Researcher: This site on a universal stress protein from Vampirovibrio is a helix and adjoining loop where exposed hydrophobic side chains sit among acids and bases. How does a minibinder cover the greasy parts while satisfying the polar ones?

The target is: MRILLPIDGSACSNHTLEWVVQTFNPQSTEYHLLFVIPVLPDLNTVEFDIVEATALLRKARNYLERQHCTVASSDYALGDTVDQICRYADDINADQIVLGSHGRTGLTKLFMGSTSTQVLERSRKPVTIHHPVSASDKTREASHTQEEPLRT

The starting binder is: QSIKEKAKKFAKNVVKLFENYGVNPDEFVKELKEEAEEAKDKGNEEALDELIEFIAEFARELRKEGEKNEPLRSPARQFAKQLAELAKELQ

Backbone model:
């Protein structure tokens, strides 16, 4: 089974990595990591964003491989985040896309992020949305300063 | 932790050299490339992880300094381009 895992380095994205390790059989699953660099703030920062994307992708790959998971690809893409996620899923013939409910912004506590919503609307592949909800764990780990995850 | 502090100090020193002398970023990347090649040849994944974290923090500091000082914006971007190519080789 081929799973596309778009990542962005957020806590929600990291919780999604932990969840897929516990949920899918590592012997029959291959993961494809993607970091999308938005071009919206024009290209003045793209070189810096590539360095950060590469470092985050390596961290995610190392995490999955230490859990005995197979990472078949690890790439960054430049462009519209939703377009690139949907294109990459088609290109690799993914069986599903797995996303966290939130991205890098802290403004999503009341609803799913716009990326997750638009991927659900536009994808031709099955989409799984992980909602990391743990009030007791969040209280201890977040030092009581992080906003609650969005609930559905 | 100390890797973050070393990268920040190194980035600030490099920016001062750019302001005063217009130094070519190739000279500063050369040492990182040599360390990366040595770590790859030995299969030292921990050294590669630390090097990539150093490179990411260094690029972050270069971005901050380029944003503060317009003449440094283009040199900082050229440096980041070489760091990006190195980081891709380490995947």
């Amino acid at each position: 089974m081929r799973i596309l895992l778009p990542i962005d380095g957020s806590a929600c994205s990291n919780h999604t990595l932990e969840w897929v390790v516990q949920t899918f059989n590592p012997q029959s699953t291959e993961y494809h990591l993607l970091f999308v660099i938005p071009v919206l703030p024009d290209l003045n920062t793209v070189e810096f964003d590539i360095v950060e994307a590469t470092a985050l992708l390596r961290k995610a790959r190392n995490y999955l491989e230490r859990q005995h998971c197979t990472v078949a690809s690890s790439d960054y893409a430049l462009g519209d985040t939703v377009d690139q996620i949907c294109r990459y899923a088609d290109d690799i013939n993914a069986d599903q896309i797995v996303l966290g409910s939130h991205g890098r912004t802290g403004l999503t506590k009341l609803f799913m992020g716009s990326t997750s919503t638009q991927v659900l609307e536009r994808s031709r592949k099955p989409v799984t949305i992980h909602h990391p909800v743990s009030a007791s764990d969040k209280t201890r780990e977040a030092s009581h300063t992080q906003e609650e995850p969005l609930r559905t | 932790q100390s890797i973050k502090e070393k990268a920040k100090k190194f980035a600030k020193n490099v920016v001062k050299l750019f302001e005063n002398y217009g130094v070519n970023p190739d000279e500063f990347v050369k040492e990182l490339k040599e360390e990366a090649e040595e770590a790859k040849d030995k299969g030292n994944e921990e050294a590669l992880d630390e090097l990539i974290e150093f490179i990411a923090e260094f690029a972050r500091e270069l971005r901050k300094e380029g944003e503060k000082n317009e003449p440094l914006r283009s040199p900082a971007r050229q440096f980041a381009k070489q760091l990006a190519e190195l980081a891709k080789e380490l995947q």

Modeller: It starts by laying its third and fourth helices against the site. All structures and binding effects here are computed, not measured.

Researcher: The first trial is I52F+A59N. In the binder's third helix, I52 rests against the target's A55 and R58, and A59 against its V51.

Modeller: The pair is predicted to bind more tightly and becomes the incumbent. N59 keeps the V51 contact, adds the target's F48 and hydrogen-bonds to its backbone. F52 touches only R58, and the binder's L90 loses its backbone hydrogen bond to that arginine. The amide's new bond may explain the gain, but neither edit is isolated.

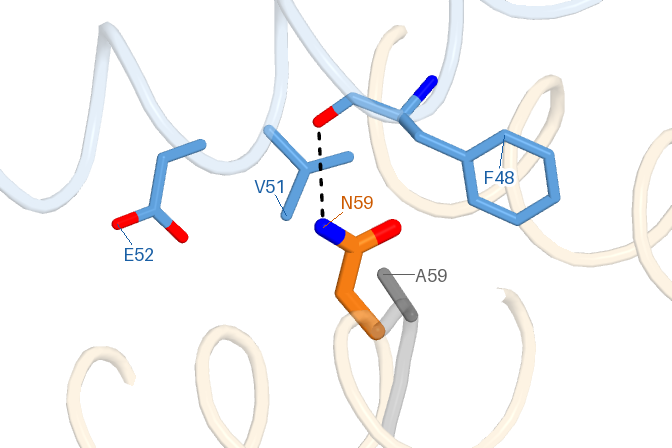
A59N beside target F48, V51 and E52, with the old side chain gray, the new one orange and target residues blue. Only one of the repeated predictions is pictured each time, with dashes for its possible hydrogen bonds; some don't hold up in repeat predictions, and the text doesn't count them.

Researcher: What about R73F? This arginine in the fourth helix has no lasting contact with the target.

Modeller: Computed binding is about unchanged, so the incumbent stays. F73 meets the target's N44 and F48, while the binder's K81 loses touch with target E47. The gain and loss may cancel.

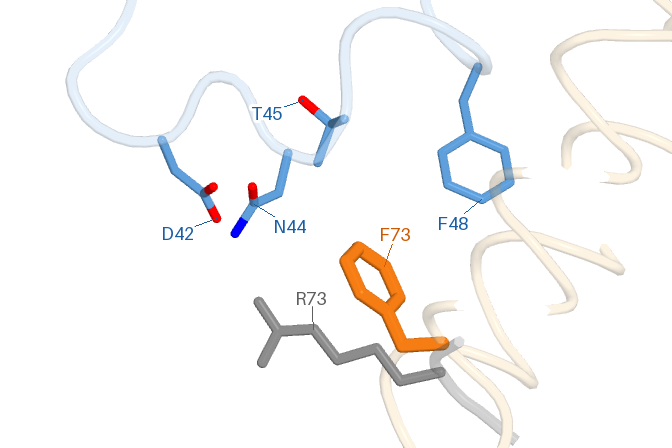
R73F with target D42, N44, T45 and F48.

Researcher: Next is A80E+K88E, both in the fourth helix. A80 lies against the target's E47 and F48, and K88 against its Y76.

Modeller: The variant is predicted to bind far more weakly, and no reliable complex emerges. A glutamate at 80 could crowd F48 and repel E47, though K88E may contribute.

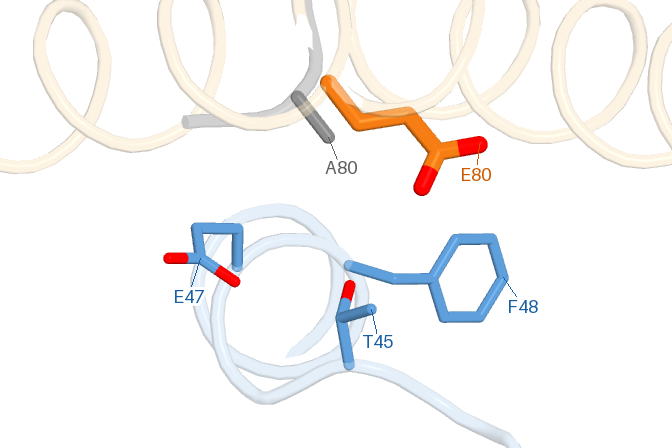
A80E with target T45, E47 and F48.

Researcher: And R77L? R77 hydrogen-bonds to the target's N44, touches N44 and F48, and forms a salt bridge with E47.

Modeller: It ranks about the same and is not kept. L77 retains only F48, while the binder's F52 picks up target A55. Those polar bonds may be worth little overall, perhaps because water competes for them.

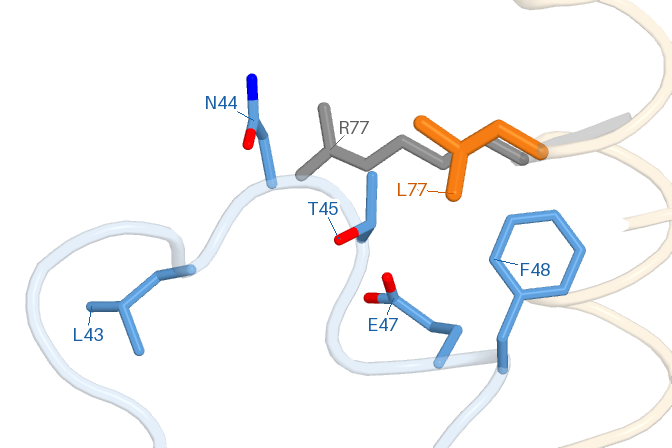
R77L with target L43, N44, T45, E47 and F48.

Researcher: Then R77E+A80L, changing that same arginine and the alanine against target E47 and F48?

Modeller: Computed binding goes down sharply, with no dependable placement of the binder. Losing the arginine alone was tolerated, so the likelier causes are an acid facing E47, a leucine too bulky for position 80, or both.

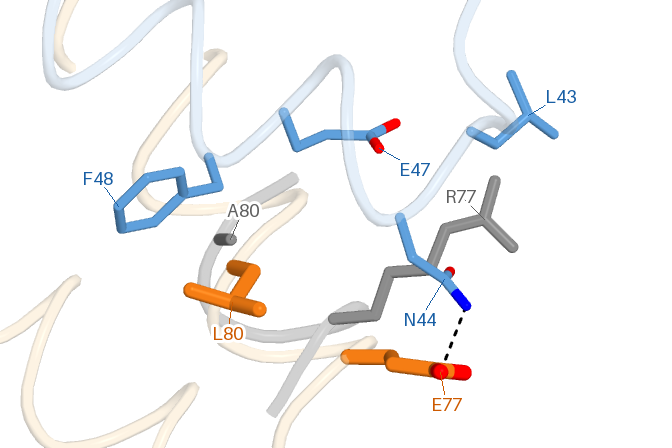
R77E+A80L with target L43, N44, E47 and F48.

Researcher: F54Y alters a third-helix residue that makes no steady contact with the target.

Modeller: Predicted binding is essentially level, and the incumbent stands. Y54 also stays off the target, which probably explains why. The binder's K88 gains a hydrogen bond to target Y76, without evident benefit.

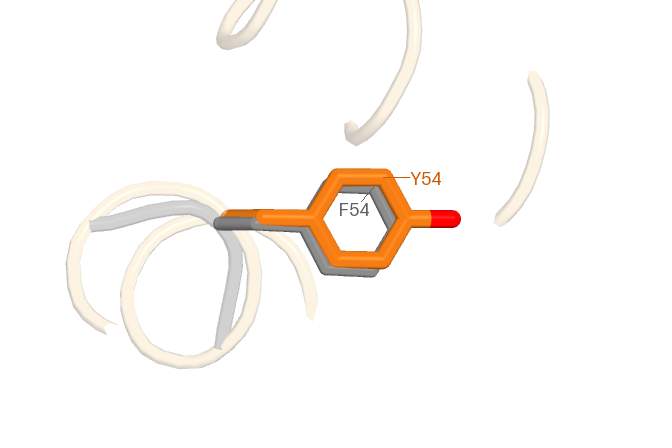
F54Y, with no target residue near enough to draw.

Researcher: How about N59D+K81N? N59 bonds to the backbone of target F48 and touches F48 and V51, while K81 leans on target E47.

Modeller: This is computed to be strongly unfavorable, and the pose becomes uncertain. Aspartate lacks the amide's hydrogen-bond donor and brings a negative charge near target E52, while K81N removes a positive charge beside E47. Either could be responsible.

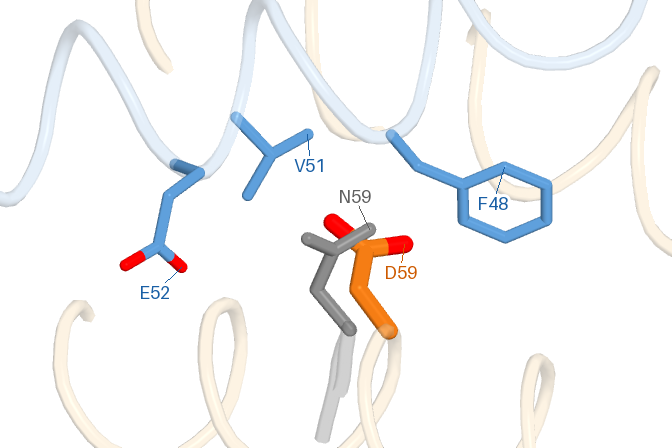
N59D, laid onto the earlier design's pose, with target F48, V51 and E52.

Researcher: Now R63Y+A80R. R63, in the third helix, touches the target's T45 and F48 and pairs with its D49. A80 still sits against E47 and F48.

Modeller: The pair ranks much worse, with no trustworthy docked structure. Tyrosine cannot make the salt bridge, and arginine may not fit at 80, however attractive its charge looks beside E47. The two effects cannot be separated.

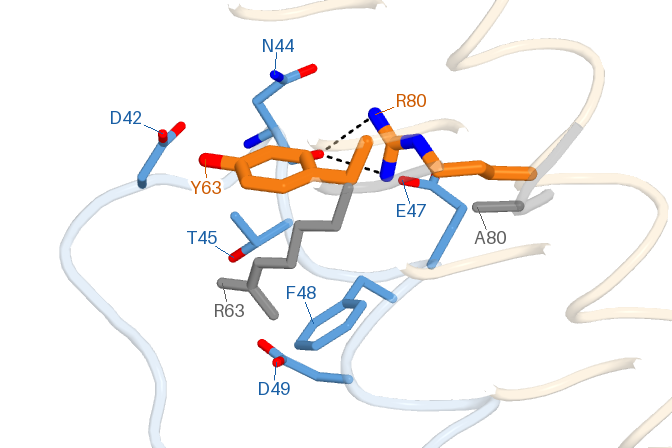
R63Y+A80R with target D42, N44, T45, E47, F48 and D49.

Researcher: N59Q adds one methylene to the residue bonded to the backbone of target F48.

Modeller: It is predicted to impair binding severely. Q59 still touches F48 and V51, but its hydrogen bond goes to target E52 instead. Since this edit stands alone, it suggests that asparagine's exact reach to the backbone matters.

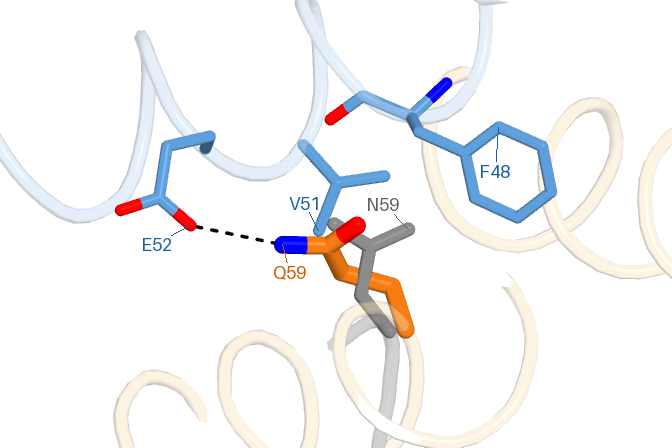
N59Q with target F48, V51 and E52.

Researcher: What of E53A+A76R? The binder's E53 has no persistent target contact, and its A76, in the fourth helix, just grazes target F48.

Modeller: Computed binding drops steeply, and the binder has no well-defined position. Arginine may be too large beside F48, although losing E53 could affect the binder itself.

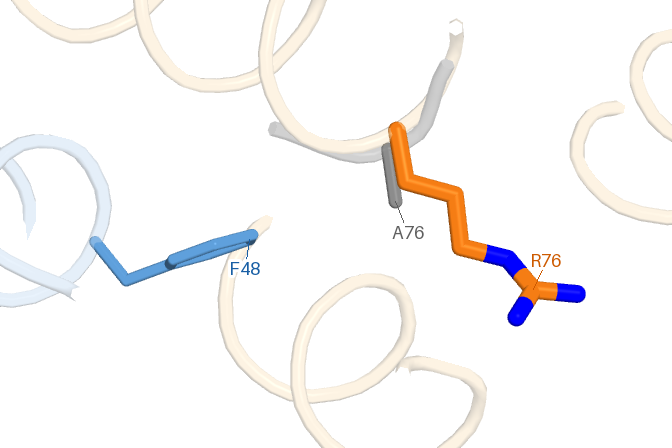
A76R with target F48.

Researcher: A76K+K88Y changes that alanine near target F48 again, along with the lysine resting on target Y76.

Modeller: It is predicted to bind much more weakly, again without a credible complex. Both long, basic replacements at binder position 76 fit the idea of limited room, but each comes with a second edit, so that remains an inference.

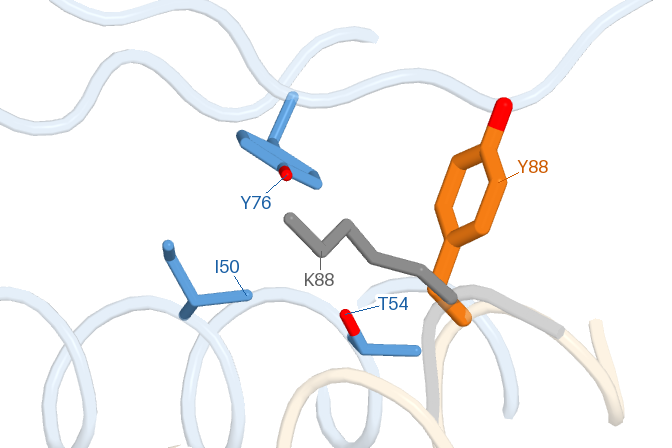
K88Y with target I50, T54 and Y76.

Researcher: Next comes D49N+A87M. The binder's D49, in the third helix, forms a salt bridge with target R58 and a hydrogen bond with N62. Its A87, in the fourth, touches target T54.

Modeller: Computed binding goes up, and this becomes the incumbent. N49 hydrogen-bonds to both R58 and N62, while M87 spreads across V51, T54 and A55. Covering more nonpolar surface plausibly helps, though the credit belongs to the pair.

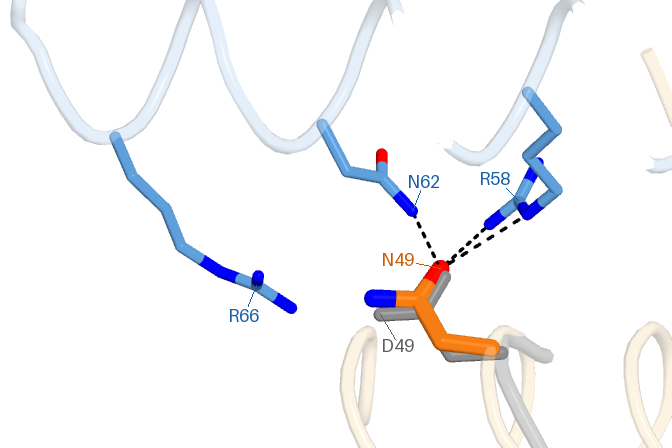
D49N with target R58, N62 and R66.

Researcher: And R63E+R77L? R63 holds the target's T45, F48 and D49. R77 now bonds to the backbone of target L43 and N44, touches N44 and F48, and pairs with E47.

Modeller: The combination ranks far worse and yields no convincing pose. R77L was neutral on the previous incumbent, so suspicion falls on R63E, which turns a salt bridge into two facing acids. Losing both arginines together could also matter.

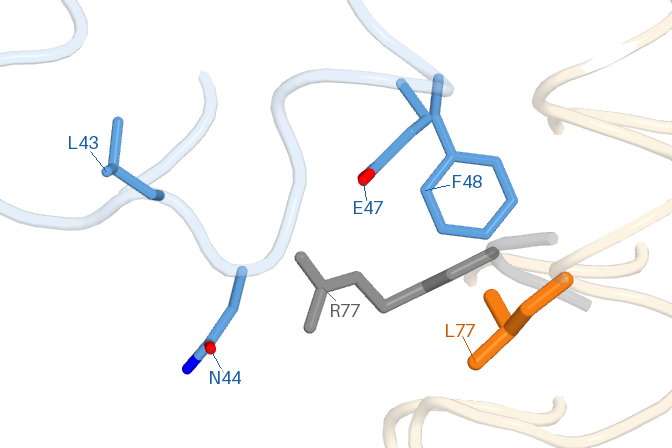
R77L, laid onto the earlier design's pose, with target L43, N44, E47 and F48.

Researcher: R73F comes up again, now alongside N49 and M87. R73 still has no steady partner on the target.

Modeller: This time it is predicted to improve binding and is carried forward. F73 meets the target's N44 and F48 as before, but no contact is lost elsewhere. Perhaps the changed background lets the ring add packing at no cost. An edit's computed value can depend on the rest of the design.

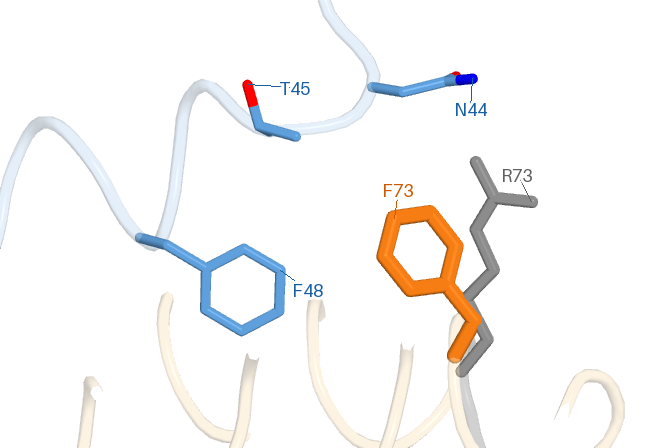
R73F with target N44, T45 and F48.

Researcher: What does M87I do? The methionine covers the target's V51, T54 and A55.

Modeller: It is computed to be highly unfavorable, so M87 stays. I87 touches the same three residues. Elsewhere, the binder's K88 bonds to target Y76, Q91 meets target T54, and R77 loses its packing against E47. These contacts do not explain so large a drop. Possibly the branched isoleucine fits the surface or the helix less well than flexible methionine.

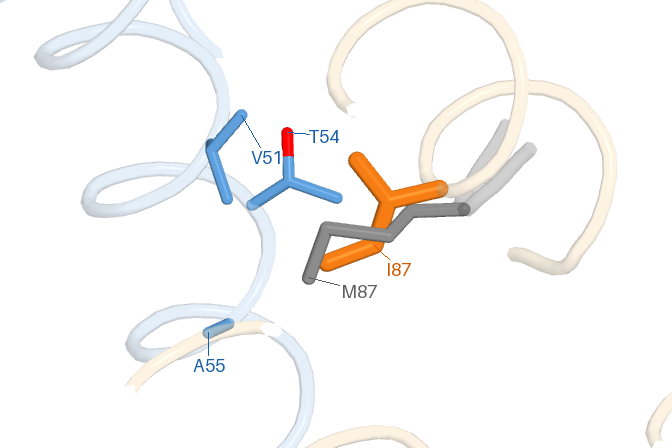
M87I with target V51, T54 and A55.

Researcher: Which design comes out best overall?

Modeller: The one carrying D49N+I52F+A59N+R73F+A87M. It is predicted to bind far more tightly than the start, with a confidently modelled interface.

Its sequence is: QSIKEKAKKFAKNVVKLFENYGVNPDEFVKELKEEAEEAKDKGNEEALNELFEFIAEFNRELRKEGEKNEPLFSPARQFAKQLAELMKELQ

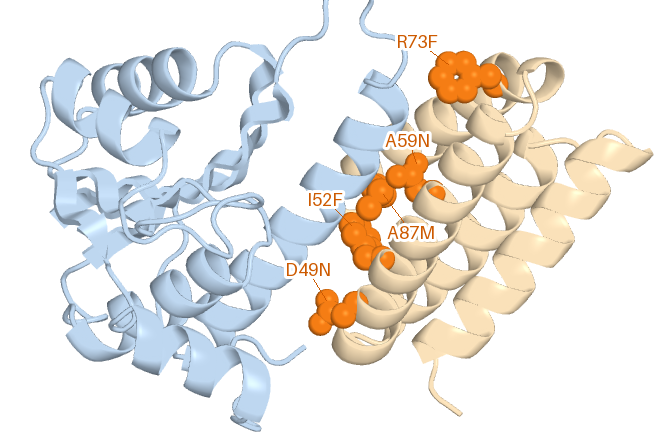
The whole final complex, with the target pale blue, the binder pale orange and side chains that differ from the start as orange spheres.

Researcher: So what does this target want from a binder?

Modeller: The predictions favor surrounding the target's F48, using binder positions 59, 63, 73, 76, 77 and 80. They favor asparagine at 59 to reach the backbone, an aromatic ring at 73 in the final background, and methionine at 87 over target V51, T54 and A55. Alanines at 76 and 80 seem suited to the close approach, and A84 covers target I50.

Around that core, the binder's E45, N49 and F52 engage target R58. Its R60, R63 and R77 pair with the target's E52, D49 and E47, respectively, although leucine at 77 was tolerated on an earlier incumbent.

The clearest things to avoid are glutamine at 59 and isoleucine at 87. With less certainty, because the edits came in pairs, the predictions also disfavor large side chains at 76 and 80, loss of the arginine at 63, and acids facing the target's acidic patch.